Target, the bacterial endoribonuclease YbeY: MKININNLQKKITVKPGKIKELILNILKGEKIKGSGYINICFVEDPLIKKFNAKFLKNDSSTDVLAFDLNDAKIGKVLLADIMISTDTALNNAREFNTRPEDELMLYITHGVLHILGYDDRDKAQKKQMRKKELEYVNR

Starting binder, a nanobody numbered sequentially along its chain: EVQLVESGGGLVQTGDSLRLSCAASGSLDSVFSMAWFRQAPGKQRELVARVTFGDQTDYADFAKVRFTISRDTAKQTVYLQMSSLRPEDTAVYYCAVFMVKGSYWGQGTQVTVSS

Here is the predicted structure of the unmutated complex.
Amino acid sequence: MKININNLQKKITVKPGKIKELILNILKGEKIKGSGYINICFVEDPLIKKFNAKFLKNDSSTDVLAFDLNDAKIGKVLLADIMISTDTALNNAREFNTRPEDELMLYITHGVLHILGYDDRDKAQKKQMRKKELEYVNR
Amino acid sequence: EVQLVESGGGLVQTGDSLRLSCAASGSLDSVFSMAWFRQAPGKQRELVARVTFGDQTDYADFAKVRFTISRDTAKQTVYLQMSSLRPEDTAVYYCAVFMVKGSYWGQGTQVTVSS
């Protein structure tokens, strides 16, 4: 499994080693085997909002966009891009009295769980997603 | 809609080089990665190389040394430079772009490498 960390922002210190460890722990806990390519990109709000505005949703989030790039034409290869807003992490940390770095780890976990098939469109799905997020973030 | 046109394939000999091109047209404002895939007869389509959001590159193990992906954002074109070609590289090569709501694929260009 290849994990790329692309840091396009300067407001929050990112720690690639800890991020890779988190992602590998999620994949192990979800029993994901085989090869794959995961790209994590940390960006500021103007960039993530540009992508989000092009595909307006009634209930879209700007904290994380996770793109499962697998297609029926492709073999069993995990291929994903995850885009994370550090501005949203700073704002949420302030609003909820949490650390920005902890918000980032939560968003990474959320994005990876989405790629693995978890959803958060209804209350039952949100509860399951939150439970899994806490399981991996607190390990 | 996005349309992709591959070119540059053909019949070559072992050891030769080829440069594949993929010209993209349509609305590309939300493209976040572009890639080359290949499909040999009787096999599944497999990743060759991609350029991710933020301009990092990923290569399949067989391509790491011999192939180079690049793109020209102004021309909306992605390239695959292939060198030291081998008969095992014989396949249809497909260009793909990945957007928020899905993927778009070209019709493919045949590369045939003779002994």

The site on YbeY comprised a strand surface (including Asn4, Asn6, Tyr37, Asn39, Phe67, Leu79, Asp81 and Met83), helical residues Phe51, Lys54 and Phe55, and a loop running through Leu69, Asp71, Lys73 and Ile74. All structures and effects on binding described here came from computational prediction, not laboratory measurement. Each variant was compared with the baseline, the best design up to that point.

Y59T in CDR2 produced equivalent predicted binding. Tyr59 had only grazed target Tyr37, whereas Thr59 made a backbone hydrogen bond to target Lys2, a bond that needs no particular side chain. Binder Ser30 lost contact with target Phe55, and the baseline was retained.

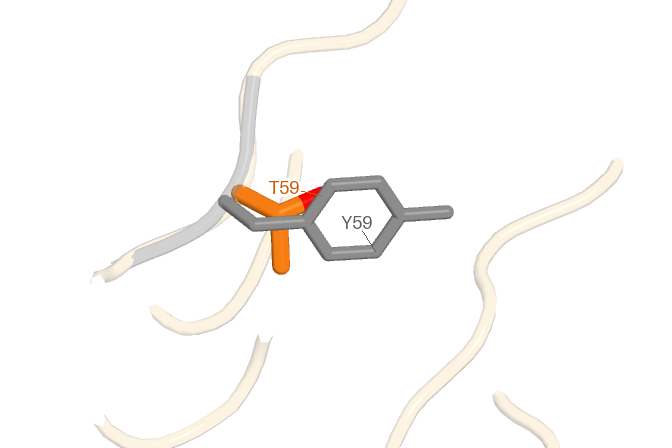
Y59T, with the old binder overlaid on the new pose and no target residue near enough to draw; close-ups show old side chains in gray, new ones in orange and target residues in blue. Only one of the repeated predictions is pictured each time, with dashes for its possible hydrogen bonds; a bond that most other predictions lack is treated as absent in the text.

With M99I in CDR3, the binder was predicted to grip the target about the same. Met99 had no stable target contact and Ile99 merely brushed target Leu69, suggesting a peripheral position. The change was not kept.

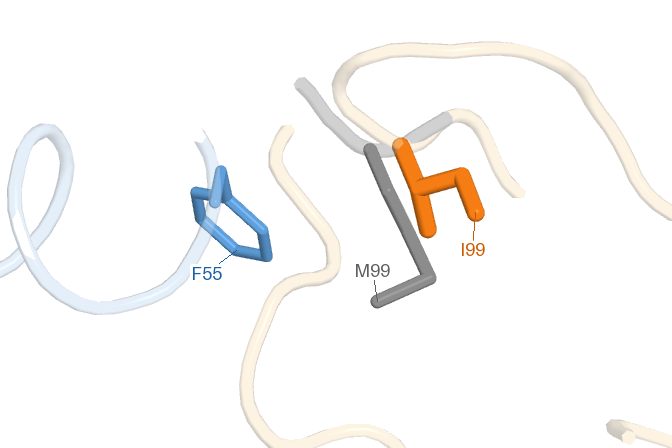
M99I with target Phe55.

With F32W in CDR1, the modelled binder held the target just as firmly. Like Phe32, Trp32 lay against target Phe51, Phe67, Leu69 and Asp81, and it added a hydrogen bond to Asp81. Binder Ser30 lost its contact with target Phe55. The extra bond brought no net benefit, and Phe32 stayed.

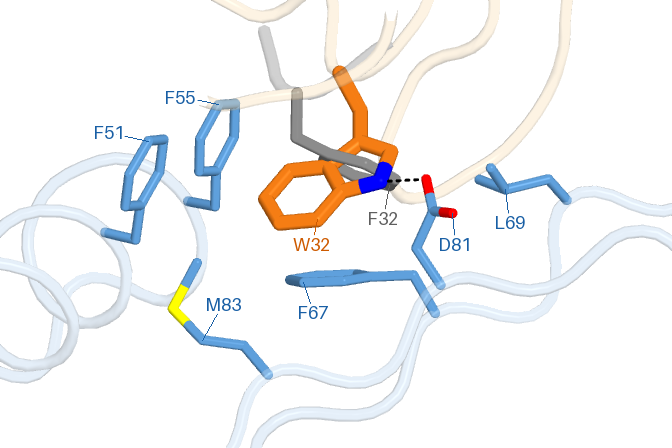
F32W with target Phe51, Phe55, Phe67, Leu69, Asp81 and Met83.

F32H gave equivalent predicted binding. The smaller, more polar histidine kept none of the phenylalanine's steady contacts, and binder Ser30 and Phe53 lost target Phe55 and Phe51, respectively. Neighbors may have compensated: binder Val31 met target Phe51, while binder Ser33 and Arg50 hydrogen-bonded to target Asp81 and the Ala80 backbone, respectively. The baseline stood.

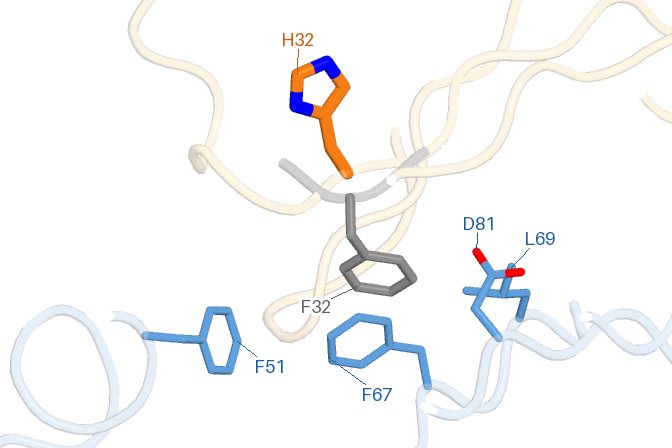
F32H with target Phe51, Phe67, Leu69 and Asp81.

With R50Y in CDR2, the binder was predicted to grip the target worse. Arg50 had rested on target Leu79 and formed a salt bridge with target Asp81, which neutral tyrosine cannot reproduce. The variant's pose was too uncertain to interpret, and Arg50 remained.

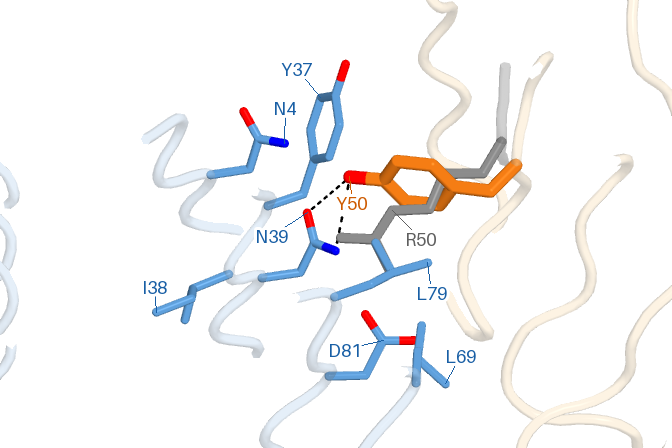
R50Y with target Asn4, Tyr37, Asn39, Leu69, Leu79 and Asp81.

With Q56G in CDR2, the modelled binder held the target more firmly. Gln56 had pressed against target Asn4 and Asn6, which glycine only skimmed, while binder Arg50 gained a hydrogen bond to the target Ala80 backbone. Removing the side chain may have let the loop settle better against the strands. This variant became the baseline.

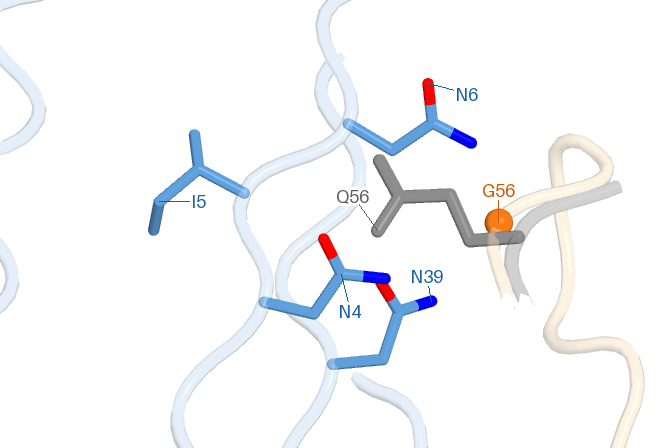
Q56G with target Asn4, Ile5, Asn6 and Asn39.

D58E in CDR2 produced tighter predicted binding. In the current baseline, Asp58 lay against target Tyr37 alone, whereas Glu58, one methylene longer, also reached target Asn4. Binder Arg50 lost its bond to target Ala80. With charge unchanged, added reach was a plausible explanation, and the change was carried forward.

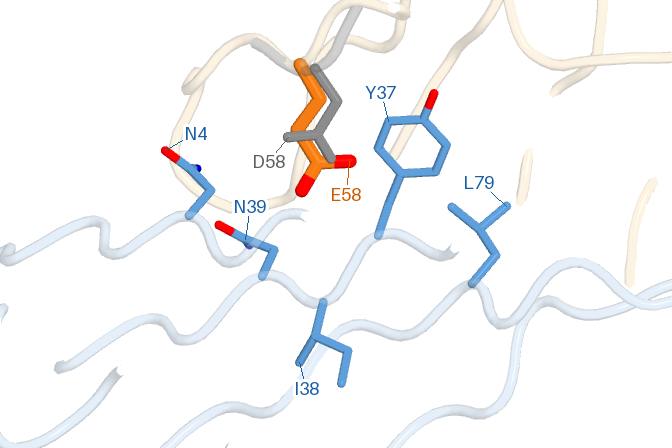
D58E with target Asn4, Tyr37, Ile38, Asn39 and Leu79.

With F53Y in CDR2, the binder was predicted to grip the target worse. Phe53 had nestled among target Cys41, Leu47, Phe51, Asp81 and Met83. Tyr53 lost Cys41 and Asp81, and the backbone hydrogen bond moved from target Asn39 to Asn6. Binder Phe32 also traded target Leu69 for Met83. The largely nonpolar pocket probably accommodated the added hydroxyl poorly, and the change was dropped.

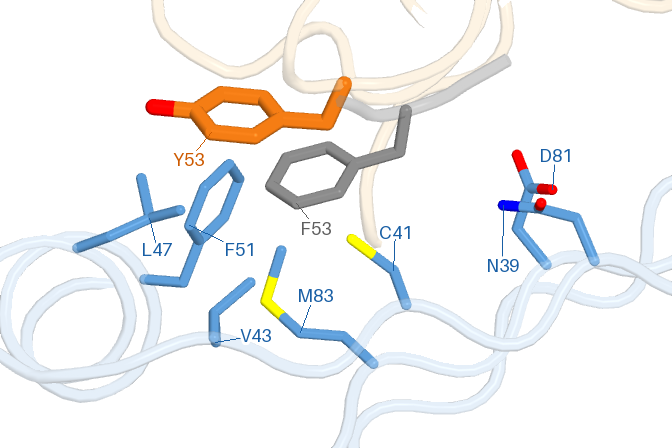
F53Y with target Asn39, Cys41, Leu47, Phe51, Asp81 and Met83.

With F32H, now in the Q56G/D58E background, the modelled binder held the target just as firmly. Histidine again gave up the contacts with target Phe51, Phe67, Leu69 and Asp81, this time with no gains elsewhere. The contacts did not explain this tolerance, which hinted that the phenyl ring contributed little overall. The baseline was unchanged.

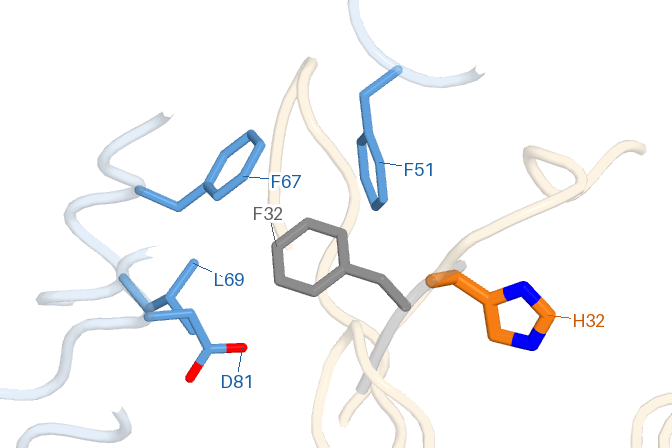
F32H with target Phe51, Phe67, Leu69 and Asp81.

R50Y in the same background produced far looser predicted binding. Tyr50 lay on target Tyr37 and Leu79, but the salt bridge to Asp81 was gone. Binder Phe32 lost target Phe51, Phe67 and Leu69, and binder Arg45 approached the like-charged target Lys73. New contacts from binder Val31 to target Phe51 and binder Ser33 to target Asp81 did not compensate. Both tests suggested that Arg50 anchored the interface, and it was retained.

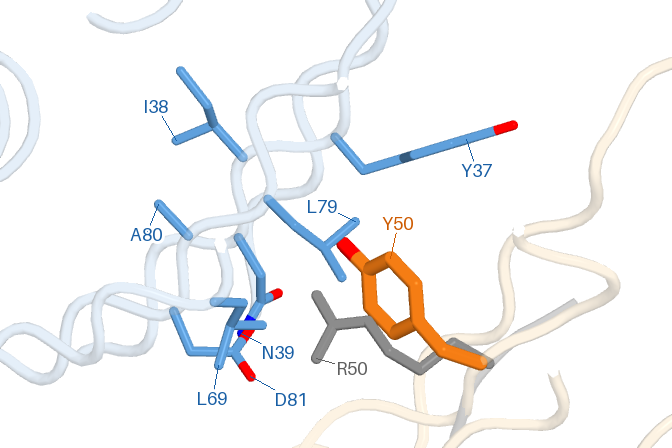
R50Y with target Tyr37, Asn39, Leu69, Leu79, Ala80 and Asp81.

With F98A in CDR3, the binder was predicted to grip the target far worse. Phe98 had covered target Leu69 and Leu79, while Ala98 touched Phe67 and Leu69. Binder Phe32 shifted from target Leu69 to Leu65 and Met83, and binder Ser33 bonded to target Asp81. Binder Arg45 and Ser103 lost target Lys73 and Asp71, respectively. A methyl group apparently could not fill the ring's space, unsettling the surrounding interface, so Phe98 stayed.

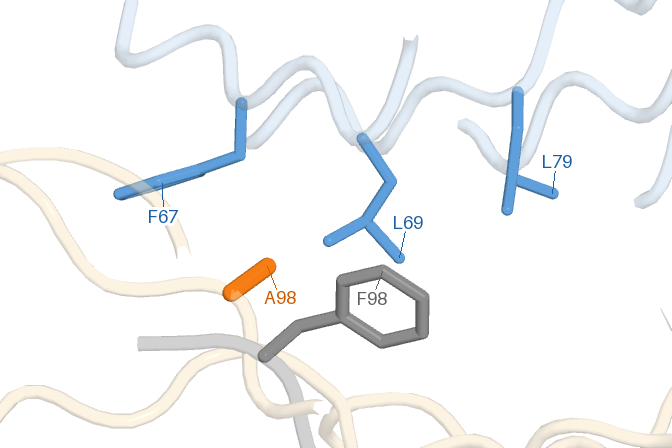
F98A with target Phe67, Leu69 and Leu79.

With S103G in CDR3, the modelled binder held the target less firmly. Ser103 had hydrogen-bonded to target Asp71, and glycine made no lasting contact. Loss of the hydroxyl was the simplest explanation, although added flexibility may have contributed. The serine was kept.

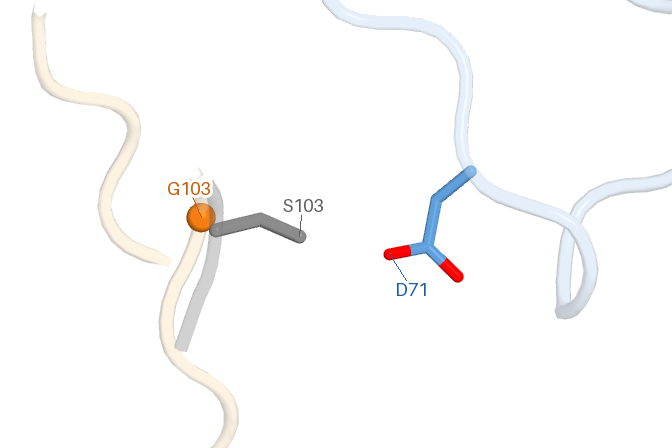
S103G with target Asp71.

F53I produced tighter predicted binding. Ile53 kept target Phe51, Asp81 and Met83 and gained Phe67, while giving up Cys41, Leu47 and the backbone bond to Asn39. Binder Arg50 gained target Leu69, and binder Phe32 lost target Phe51. Taken with F53Y, this suggested that the pocket preferred a compact, nonpolar side chain to an aromatic ring. The variant became the baseline.

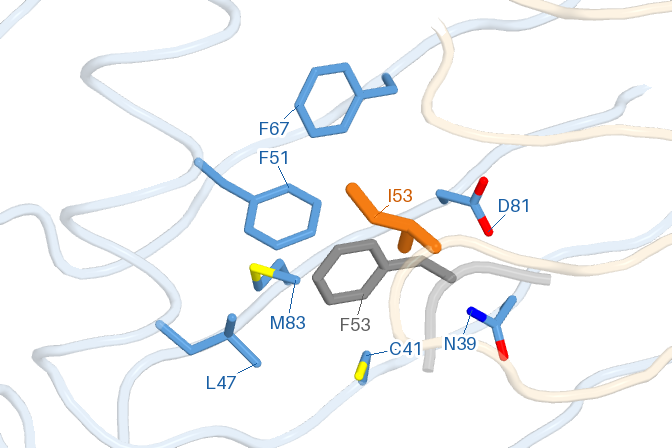
F53I with target Cys41, Leu47, Phe51, Phe67, Asp81 and Met83.

With F32I, the binder was predicted to grip the target better. In this baseline Phe32 touched target Phe55, Phe67 and Leu69, and Ile32 touched the same residues. Binder Arg50 and Val100 lost target Leu69 and Leu56, respectively. The contacts did not account for the gain, though the branched side chain may have fitted more comfortably beside the hydrophobic patch. Ile32 was carried forward.

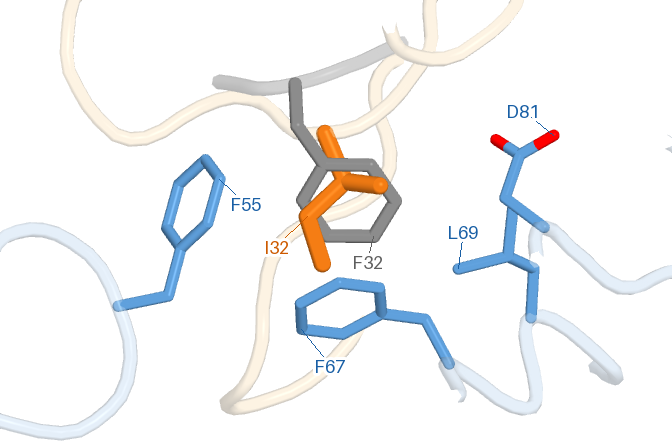
F32I with target Phe55, Phe67, Leu69 and Asp81.

With V100P in CDR3, the modelled binder held the target just as firmly. Both residues lay against target Phe55, which binder Ser30 also reached in the variant. Either small nonpolar side chain seemed sufficient, and Val100 remained.

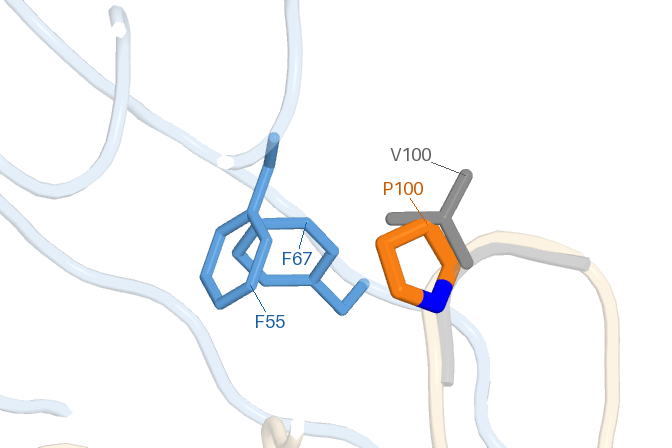
V100P with target Phe55 and Phe67.

I32W produced far looser predicted binding. Trp32 contacted target Phe55, Phe67 and Leu69, as Ile32 had, so the contacts offered no explanation. Tryptophan had matched phenylalanine in the starting design, but here it replaced a more favorable residue, and the intervening changes may have left less room for its bulk. Ile32 was retained.

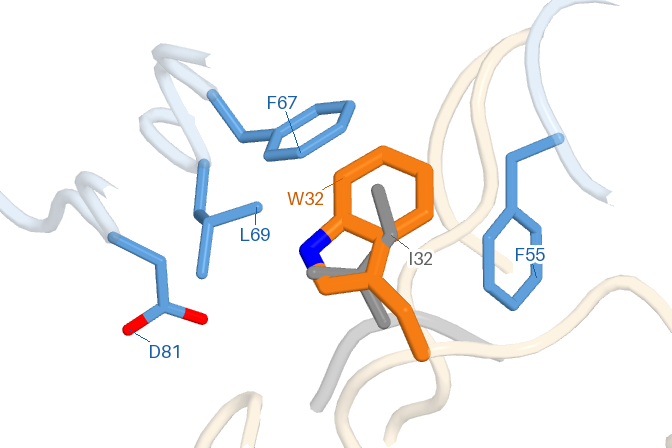
I32W with target Phe55, Phe67, Leu69 and Asp81.

With G54K in CDR2, the binder was predicted to grip the target far worse. Gly54 had made a backbone hydrogen bond to target Asn6, and no reliable pose emerged for the variant. Lysine may have crowded this close approach or disfavored a backbone shape available to glycine. The change was discarded.

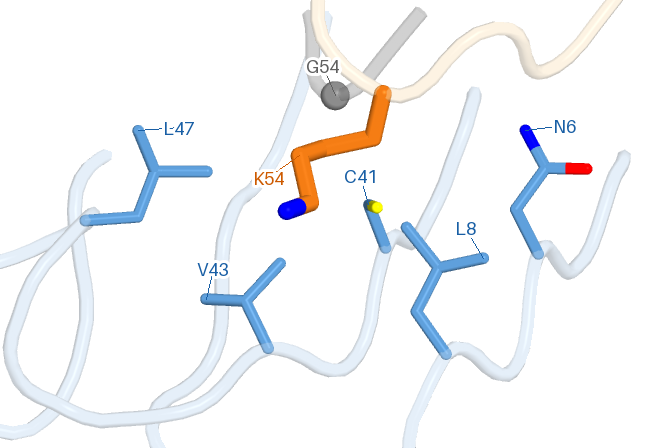
G54K with target Asn6, Leu8, Cys41, Val43 and Leu47.

The best design overall carried F32I/F53I/Q56G/D58E. It had a confidently modelled interface and was predicted to bind far better than the starting nanobody.

Final sequence: EVQLVESGGGLVQTGDSLRLSCAASGSLDSVISMAWFRQAPGKQRELVARVTIGDGTEYADFAKVRFTISRDTAKQTVYLQMSSLRPEDTAVYYCAVFMVKGSYWGQGTQVTVSS

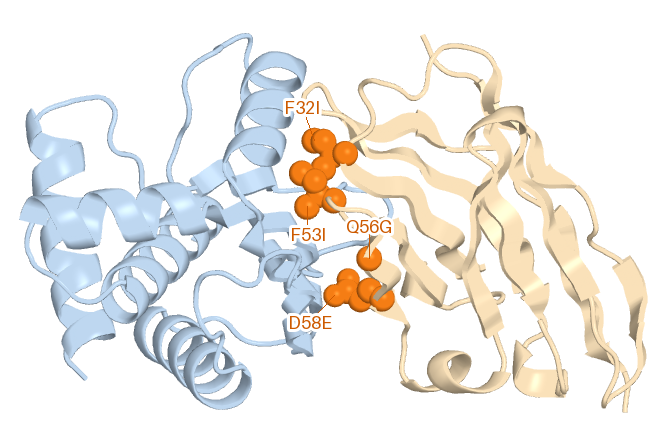
The final complex, with the target in pale blue, the binder in pale orange and side chains that differ from the start as orange spheres.

Overall, the predictions favored a binder with Arg50 paired to target Asp81, a large hydrophobic residue such as Phe98 over target Leu69 and Leu79, and a hydrogen-bond donor such as Ser103 facing target Asp71. They preferred isoleucine at binder positions 32 and 53, against the patch formed by target Phe51, Phe55, Phe67, Leu69 and Met83. Along the target strands they favored glycine at binder positions 54 and 56, near Asn6, and glutamate at 58, beside Tyr37. Binder framework residues Phe37, Arg45 and Trp105 met the target's Asp71–Ile74 loop but were not varied, while binder positions 59, 99 and 100 tolerated the replacements tried. The predictions argued against tyrosine at binder position 50 or 53, lysine at 54, trimming the side chain at 98 or 103, and, in the final background, tryptophan at 32.